# A nanobody against the helical face of a RelE/StbE toxin

A glutamate lies amid the helical surface of this target, its charge set between a nonpolar patch and a pair of lysines. The protein is a bacterial type II toxin-antitoxin system mRNA interferase toxin of the RelE/StbE family, and the binder is a nanobody of 121 residues.

Target sequence: MTYKLIFTEQYEKRLRKFIKKHPEVLSQYEKTIKLLEVNPHHPSLRLHKLSGKLSDLHSVSINISYRITLELIFTKKEIIPVEIGSHDEVY

Starting nanobody: QVQLVESGGGMVQPGGSLRLSCAASGFTFSDNWMHWVRRAPGKGPEWVSTISYNGKLKSYADSVEGRFTISRDNAKNTLYLQMNSLKPEDTALYYCAKLGWNIDEDGTYYWGQGTQVTVSS

Computed backbone of the complex, before any changes:
């Protein structure tokens, strides 16, 4: 079962900044992206729906410090990342 | 069997240019992000640059941004690093790398043997 990740221009700008600032996280980021494509419900991702003003989004963990917020379109098997960073940076 | 073979290193004067190549085999190259990493004498590994599987996203360390350009040719299974305005500080063994799905080594990359770049007058 394979999901398609759709990278927007805005997310790509945020990702370039994140990679430059945190190159040590890059291997964990790449693993996270691969797991999202294969199975977004994989337990290590800790996928959960956000509440409040972000209630249309989900969050997954890269590691203890960093996460990705995303739109999960289950019927189309599409994932649209929105933001990446620490808890305070993405919420 | 994953194989990564770097080439194109050499000795050059400050301000010179080199183009590194990395020939990839044993995996689907076009499905993988690719990276350049270097190891200078007396230092640990330093991330240099990353390129996404389709080449749209490229990111660089501050020390090389504006001077180095990462690129890939997915039809030829080859990764490139164009290095311009080389400085003595760029002297290092340069490796191309890809993420391995090795459960025993979290976040582990496969590397080639590396290609030596030496910048000196």
């Amino acid at each position: 079962m394979t999901y398609k990740l759709i990278f927007t221009e805005q997310y790509e700008k945020r990702l370039r900044k994140f990679i430059k600032k945190h190159p040590e996280v890059l291997s964990q980021y790449e693993k996270t992206i691969k797991l999202l494509e294969v199975n977004p419900h994989h337990p290590s991702l800790r996928l959960h729906k956000l509440s409040g003003k972000l209630s249309d989004l989900h969050s997954v963990s890269i590691n203890i410090s960093y996460r990705i917020t995303l739109e999960l379109i289950f019927t189309k098997k599409e994932i649209i990342p929105v933001e990446i960073g620490s808890h305070d940076e993405v919420y | 069997q994953v194989q990564l073979v770097e080439s194109g290193g050499g000795m050059v004067q400050p301000g010179g240019s080199l183009r590194l190549s990395c020939a990839a085999s044993g995996f689907t190259f076009s499905d993988n992000w690719m990276h350049w990493v270097r190891r200078a004498p007396g230092k640990g590994p330093e991330w240099v640059s990353t390129i996404s599987y389709n080449g749209k996203l490229k990111s660089y360390a501050d020390s090389v941004e504006g001077r180095f350009t990462i690129s890939r040719d997915n039809a030829k299974n080859t990764l490139y690093l164009q290095m311009n305005s080389l400085k003595p500080e760029d002297t290092a063994l340069y490796y191309c790398a890809k993420l391995g799905w090795n459960i025993d080594e979290d976040g582990t990359y496969y590397w080639g043997q590396g290609t030596q770049v030496t910048v000196s007058s």

The glutamate is target Glu30, the patch includes Leu15, Ile19 and Leu26, and the lysines are Lys31 and Lys34. Numbering runs sequentially along each chain, without an antibody scheme. All structures and binding effects described here are computed, and none is measured. Each step makes replacements in the parent sequence, meaning the best design so far, and is judged against it.

## Step 1: p.Tyr109Leu

Binder Tyr109, in the CDR3 loop, rests against target Ser27 and hydrogen-bonds to its backbone. With p.Tyr109Leu, predicted association with the target deteriorates sharply, and the parent sequence stands. No reliable binding arrangement emerges, so the loss of the ring cannot be separated from that of the hydroxyl.

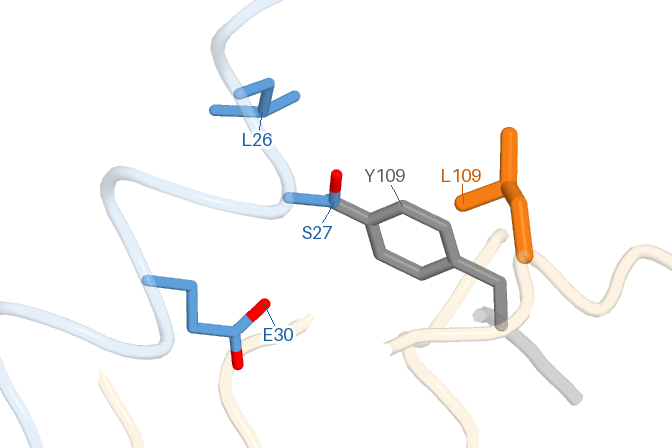
The p.Tyr109Leu site, with the old side chain gray, the new one orange, and target Leu26, Ser27 and Glu30 blue. Throughout, dashed lines are the polar contacts of just the one model drawn; the text goes by what most predictions agree on, which may be fewer bonds.

## Step 2: p.Leu57Phe

Leu57 in CDR2 lies against target Glu12, Leu15 and Arg16. If the binder undergoes p.Leu57Phe, its complex is expected to form more readily, and the replacement is carried forward.

Phenylalanine keeps those partners and reaches target Ile19. Binder Trp33 gains target Phe7, while binder Ser59 loses its contacts with Arg16 and Ile19. The broader ring probably covers this helix more fully.

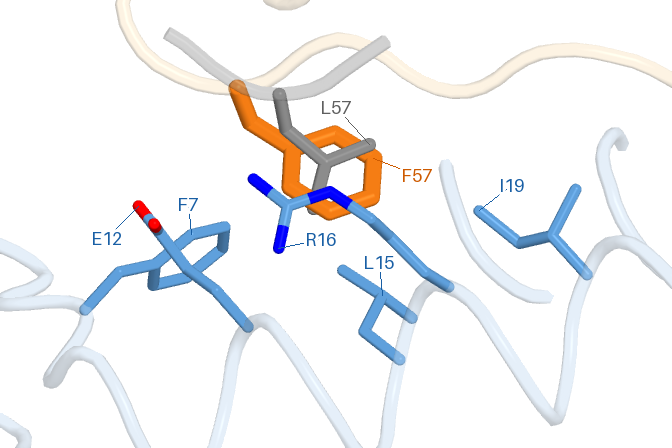
The p.Leu57Phe site with target Phe7, Glu12, Leu15, Arg16 and Ile19.

## Step 3: p.Trp33Met

Trp33 in CDR1 touches target Phe7, Tyr29 and Glu30. For binding, p.Trp33Met is predicted to be highly detrimental, so tryptophan stays. Methionine meets Glu30 and makes a backbone hydrogen bond to it, but loses both aromatic partners. A slender chain apparently cannot span the same surface as an indole.

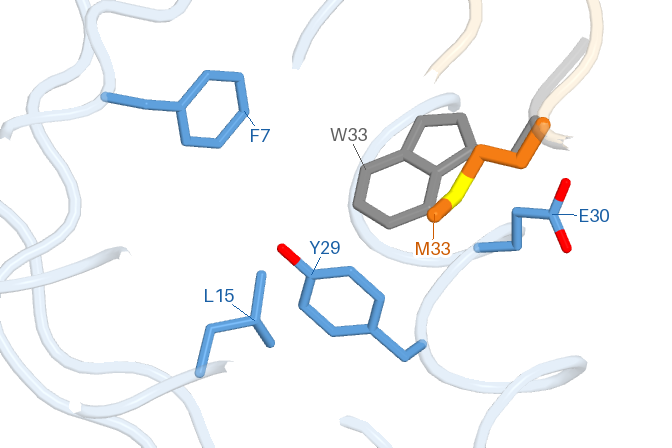
The p.Trp33Met site with target Phe7, Leu15, Tyr29 and Glu30.

## Step 4: p.Asp106Ser

Asp106 in CDR3 only grazes target Lys31. In modelled binding, the p.Asp106Ser variant is essentially unchanged, and it is not adopted. Serine is just as peripheral, which suggests that the nearby opposite charges contribute little.

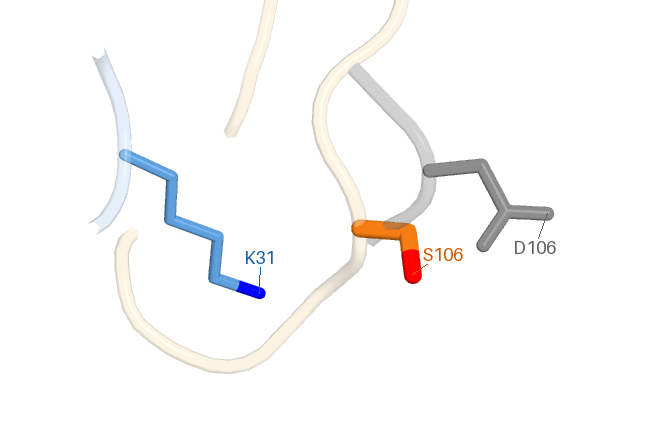
The p.Asp106Ser site with target Lys31, the old binder superimposed on the new pose.

## Step 5: p.Trp33Asn and p.Phe57Arg

Binder Trp33 covers target Phe7, Tyr29 and Glu30, while binder Phe57 lies along the helix from Glu12 to Ile19. Adding p.Trp33Asn and p.Phe57Arg is expected to make binding far weaker, and neither is kept. The variant cannot be placed on the target with confidence. Exchanging two rings for polar groups probably removes much nonpolar contact, though the share of each is unknown.

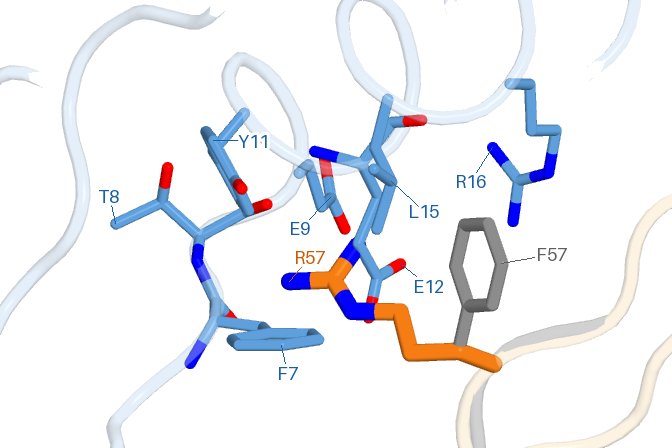
The p.Phe57Arg site, overlaid on the earlier pose, with target residues including Phe7, Glu12, Leu15 and Arg16.

## Step 6: p.Lys56Ala

Lys56 in CDR2 makes glancing contact with target Glu12. With p.Lys56Ala applied, predicted binding is roughly maintained, and the parent sequence keeps lysine. Alanine also just brushes Glu12, so the long cationic chain seems dispensable.

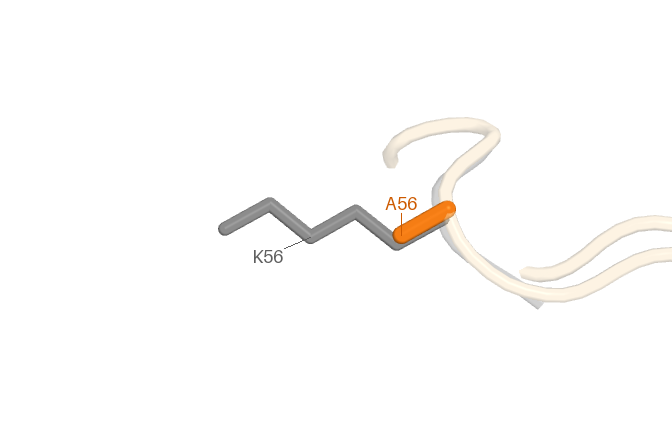
The p.Lys56Ala site, with no target residue near enough to be drawn.

## Step 7: p.Trp33Gln

An amide replaces the binder indole that meets target Phe7, Tyr29 and Glu30. With p.Trp33Gln, computed association deteriorates greatly, and the replacement is dropped. No dependable complex is obtained. Taken with the methionine result, this points to a need for a broad ring that flexible chains, polar or not, fail to meet.

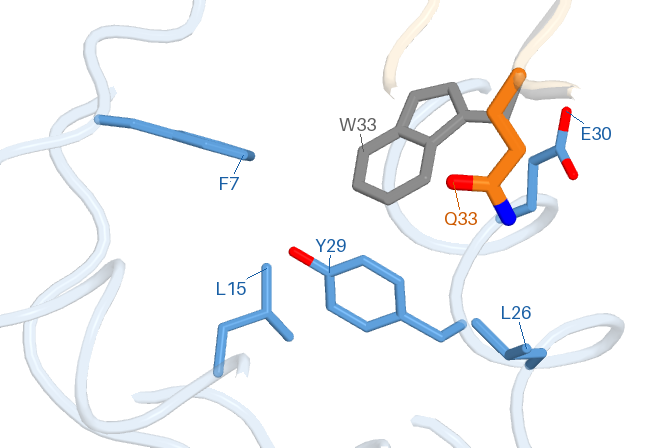
The p.Trp33Gln variant overlaid on the earlier pose, with target Phe7, Leu15, Leu26, Tyr29 and Glu30.

## Step 8: p.Phe57Lys

Binder Phe57 contacts target Glu12, Leu15, Arg16 and Ile19. After p.Phe57Lys, the complex is predicted to form far less readily, so phenylalanine remains. The variant's placement is uncertain. Lysine could in principle pair with Glu12, but it would probably bring charge against Leu15 and Ile19 and close to Arg16.

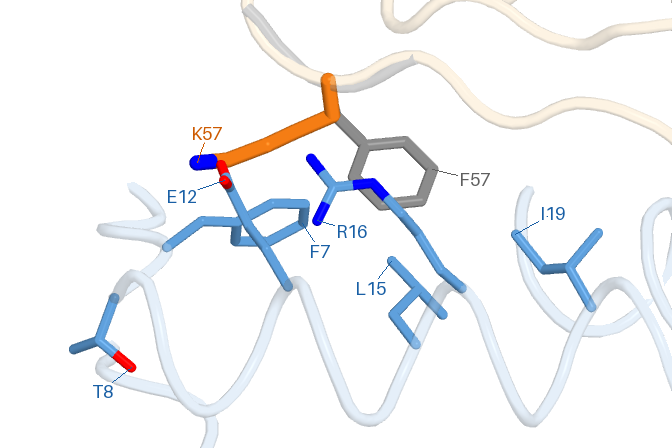
The p.Phe57Lys variant overlaid on the earlier pose, with target residues including Glu12, Leu15, Arg16 and Ile19.

## Step 9: p.Ile103Pro and p.Gly107Ala

In CDR3, Ile103 has no consistent partner and Gly107 skims target Ser27. For binding, p.Ile103Pro with p.Gly107Ala is predicted to be beneficial, and both enter the parent sequence.

Pro103 makes a backbone hydrogen bond to target Lys31, and Ala107 nestles against Ser27 and Lys31. Both replacements restrict backbone freedom and may settle the loop into a suitable shape, but this step cannot credit either alone.

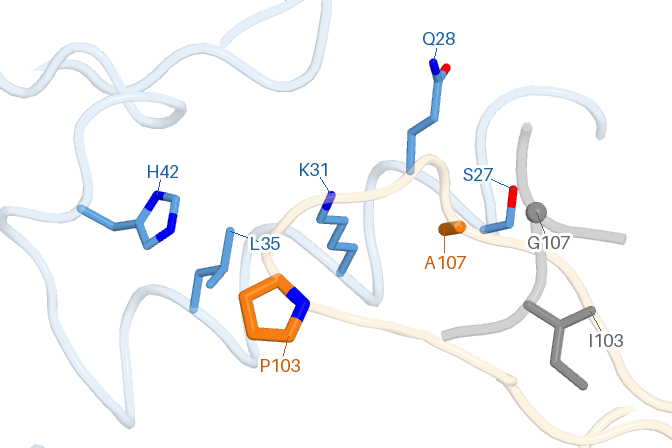
The p.Ile103Pro and p.Gly107Ala sites with target Ser27, Gln28, Lys31, Leu35 and His42.

## Step 10: p.Asn32Tyr

Asn32 in CDR1 makes no lasting contact with the target. In computed binding, the p.Asn32Tyr variant is improved, and it becomes the parent sequence. Tyrosine lies against target Lys34, whose methylene chain plausibly suits an aromatic face. Neighbouring gains may help too: binder Trp33 adds a backbone hydrogen bond to target Glu30, and binder Leu99 and Ala107 pick up target Lys31 and Gln28, respectively.

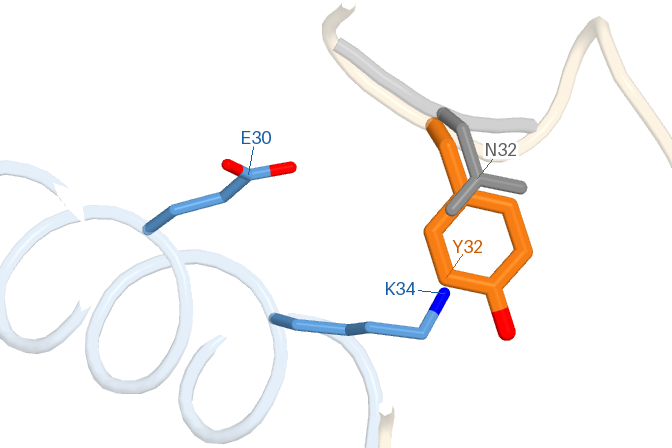
The p.Asn32Tyr site with target Glu30 and Lys34.

## Step 11: p.Trp33Tyr and p.Leu99Asn

Binder Trp33 spans target Phe7, Tyr29 and Glu30, and Leu99 in CDR3 adjoins target Glu30 and Lys31. Adding p.Trp33Tyr and p.Leu99Asn is predicted to make binding much weaker, and both are set aside.

Tyr33 misses Phe7 and lacks the backbone bond to Glu30. Asn99 hydrogen-bonds to Glu30 and the target's Ser27 backbone but leaves Lys31. Binder Tyr32, Trp47 and Pro103 also lose contacts. The new polar bonds seem not to repay the lost packing, although either replacement could be responsible.

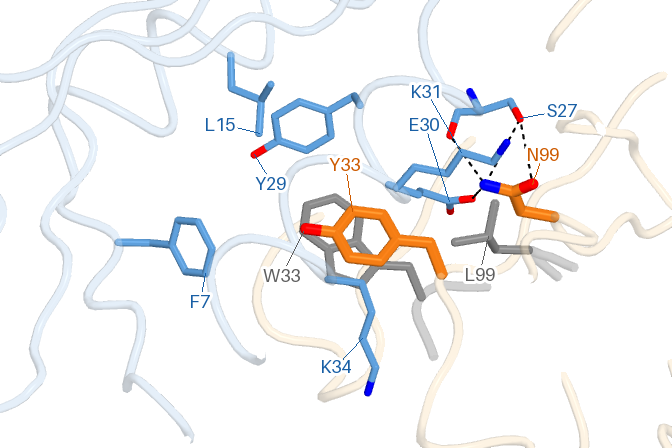
The p.Trp33Tyr and p.Leu99Asn sites with target residues including Phe7, Ser27, Tyr29, Glu30 and Lys31.

## Step 12: p.His35Tyr

His35 in CDR1 touches target Leu26 and hydrogen-bonds to Glu30. With p.His35Tyr, modelled association deteriorates severely, so histidine is retained. Tyrosine makes both interactions, and its own contacts therefore do not explain the result. Its greater length may disturb its neighbours, since binder Tyr109 loses target Leu26 and framework Trp47 loses target Lys20.

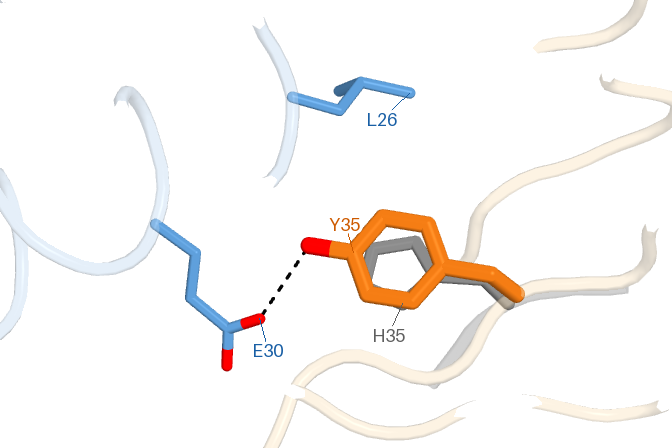
The p.His35Tyr site with target Leu26 and Glu30.

## Step 13: p.Ala107Asp

Binder Ala107 fits against target Ser27, Gln28 and Lys31. If the binder undergoes p.Ala107Asp, its complex is expected to form less readily, and alanine stays. Aspartate only brushes Ser27 and Gln28 and forms no salt bridge with Lys31, while binder Tyr32, Leu99 and Trp101 lose packing. A hydrated carboxylate probably fits poorly where a methyl group sits closely.

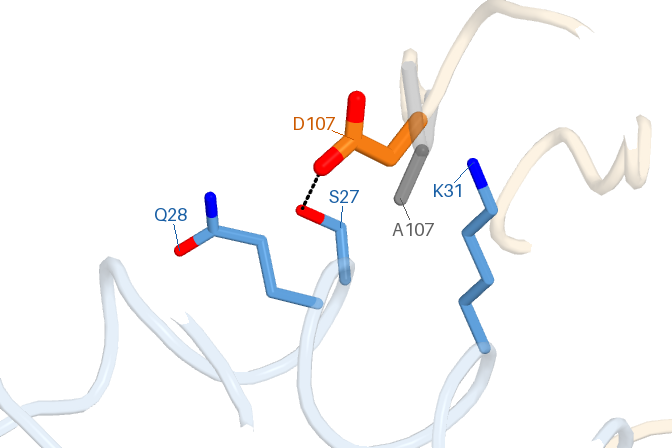
The p.Ala107Asp site with target Ser27, Gln28 and Lys31.

## Step 14: p.Tyr109Phe

Binder Tyr109 now lies over target Leu26 and Ser27, hydrogen-bonding to their backbone and to Glu30. With p.Tyr109Phe applied, predicted binding is about maintained, and the parent sequence keeps tyrosine. Phenylalanine preserves the packing without any of those hydrogen bonds, which suggests that the ring supplies most of this position's value.

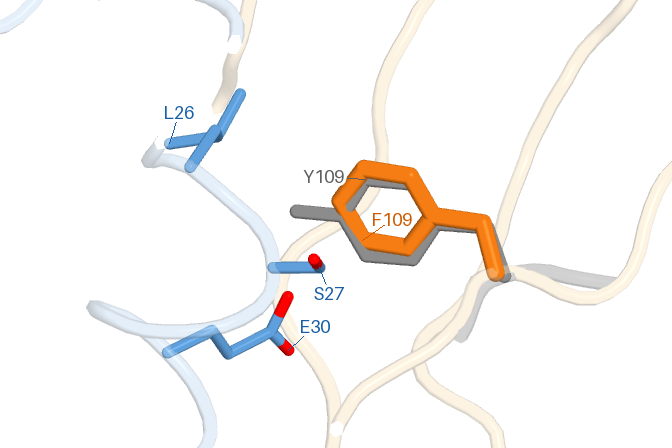
The p.Tyr109Phe site with target Leu26, Ser27 and Glu30.

## Step 15: p.Phe57Leu and p.Tyr109Leu

Binder Phe57 covers the target helix around Leu15, and binder Tyr109 engages Leu26, Ser27 and Glu30. For binding, p.Phe57Leu with p.Tyr109Leu is computed to be strongly detrimental, and the pair is discarded. No trustworthy pose results. This agrees with steps 1 and 2, where leucine is inferior to the ring at each position separately.

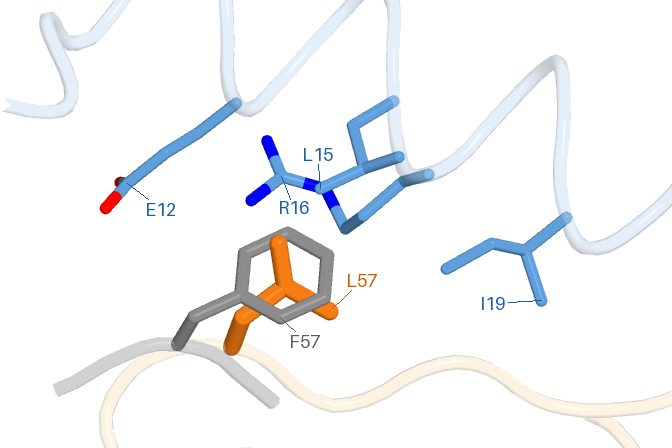
The p.Phe57Leu site with target Glu12, Leu15, Arg16 and Ile19.

## Step 16: p.Phe57Leu and p.Pro103Ile

Binder Phe57 reaches from target Glu12 to Ile19, and binder Pro103 has its backbone bond to Lys31. In predicted binding, the variant with p.Phe57Leu and p.Pro103Ile is greatly impaired, and the parent sequence stands.

Leu57 loses Ile19, and binder Lys58 loses a backbone bond to target Arg16. Ile103 trades the Lys31 bond for contact with target Leu35 and His42. Step 2 implicates the leucine; altered loop geometry may add to the cost, but that effect is not isolated.

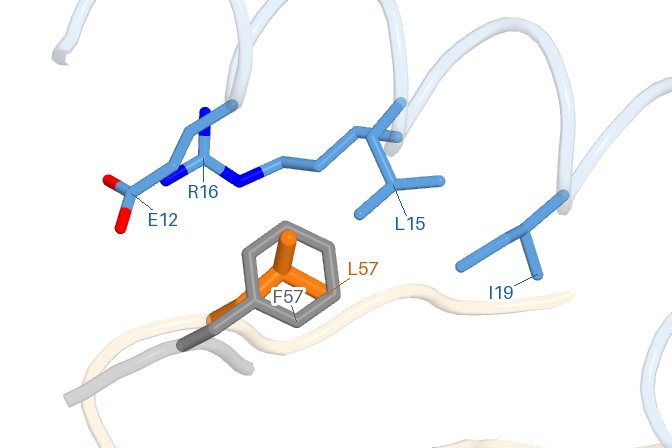
Target Glu12, Leu15, Arg16 and Ile19 around the p.Phe57Leu replacement.

## Step 17: p.His35Leu and p.Ala107Lys

Binder His35 meets target Leu26 and Glu30, while binder Ala107 meets Ser27, Gln28 and Lys31. Adding p.His35Leu and p.Ala107Lys is expected to make binding far weaker, and neither is retained. Neither new residue holds a stable contact. Leucine's side chain cannot hydrogen-bond to Glu30, and lysine may be too long or repelled by Lys31; either defect could dominate.

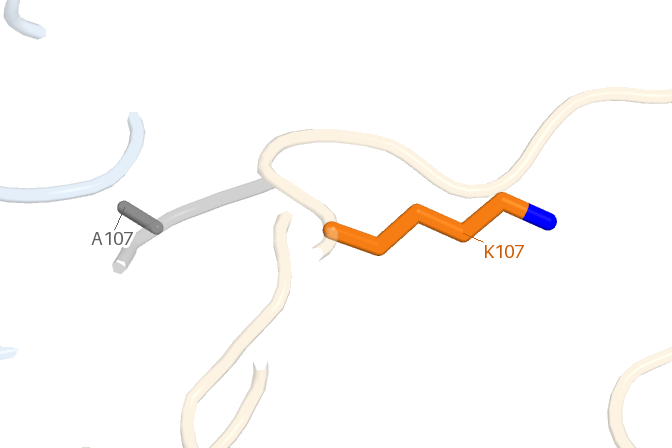
The p.Ala107Lys site, the old binder superimposed on the new pose, with no target residue near enough to be drawn.

## Step 18: p.Tyr109Glu

A carboxylate replaces the binder ring beside target Leu26, Ser27 and Glu30. With p.Tyr109Glu applied, modelled binding is steeply reduced, so tyrosine remains. Glutamate finds no steady partner, and binder Leu99 shifts from target Glu30 and Lys31 toward Leu26 and Ser27. Loss of the ring is the likely cause, perhaps compounded by repulsion from Glu30.

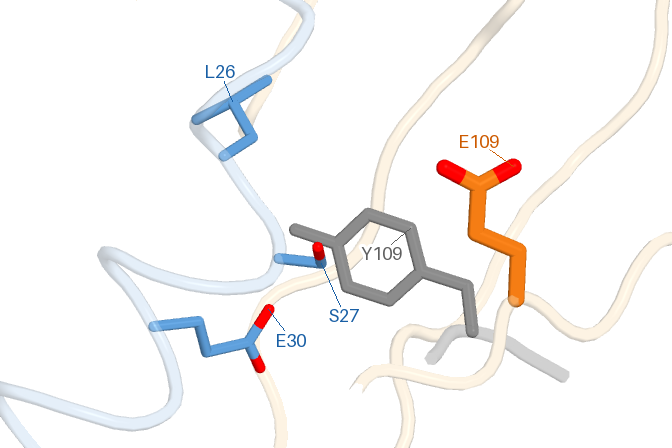
The p.Tyr109Glu site with target Leu26, Ser27 and Glu30.

## Step 19: p.Tyr109Leu

The replacement from step 1 recurs in the current parent sequence, where Tyr109 engages target Leu26, Ser27 and Glu30. With p.Tyr109Leu, predicted association again deteriorates sharply, and leucine is not kept. It makes no persistent contact, and binder Tyr32, Leu99 and Trp101 lose target Lys34, Lys31 and Leu35, respectively. Since phenylalanine is tolerated, the position appears to need aromatic shape beyond simple hydrophobicity.

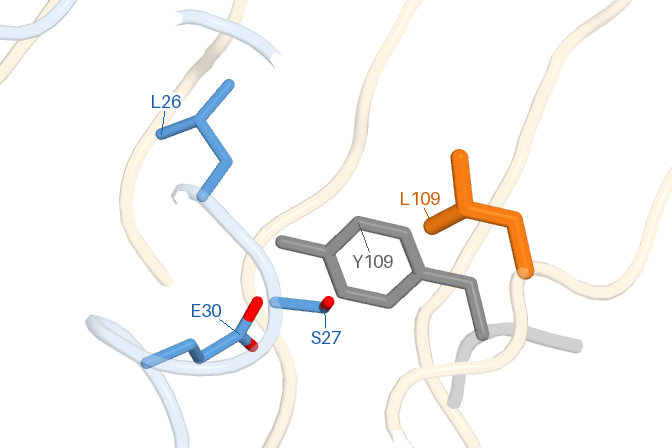
Target Leu26, Ser27 and Glu30 around the p.Tyr109Leu replacement.

## What the target wants from a binder

The best design overall comes from step 10 and carries p.Asn32Tyr, p.Leu57Phe, p.Ile103Pro and p.Gly107Ala. It is predicted to bind far better than the starting nanobody, through a confidently modelled interface.

Final nanobody: QVQLVESGGGMVQPGGSLRLSCAASGFTFSDYWMHWVRRAPGKGPEWVSTISYNGKFKSYADSVEGRFTISRDNAKNTLYLQMNSLKPEDTALYYCAKLGWNPDEDATYYWGQGTQVTVSS

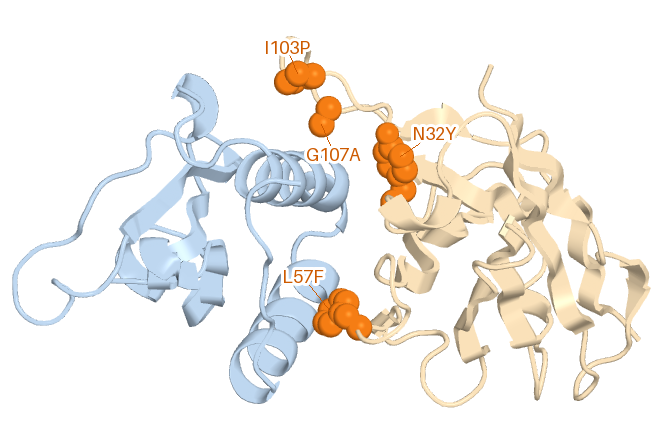
The whole final complex, with the target pale blue, the binder pale orange and side chains that differ from the start as orange spheres.

The predictions favor three aromatic anchors on the binder: tryptophan at 33 against target Phe7, Tyr29 and Glu30; phenylalanine at 57 along Glu12, Leu15, Arg16 and Ile19; and tyrosine or phenylalanine at 109 over Leu26 and Ser27. Around these, they favor a compact histidine at 35 bonded to target Glu30, tyrosine at 32 against Lys34, and proline at 103 together with alanine at 107 beside Lys31.

In the model, binder Trp47 and Trp101 add packing, and binder Asp62 and Glu65 form salt bridges with target Lys20, but no step tests them. The peripheral charges at binder positions 56 and 106 appear individually dispensable.

The predictions disfavor nonaromatic chains at the anchors, a longer ring at 35 and an acidic residue at 107. Although this target surface carries many charges, the favored binder covers much of it with well-fitted rings, and none of the charged replacements tried improves predicted binding.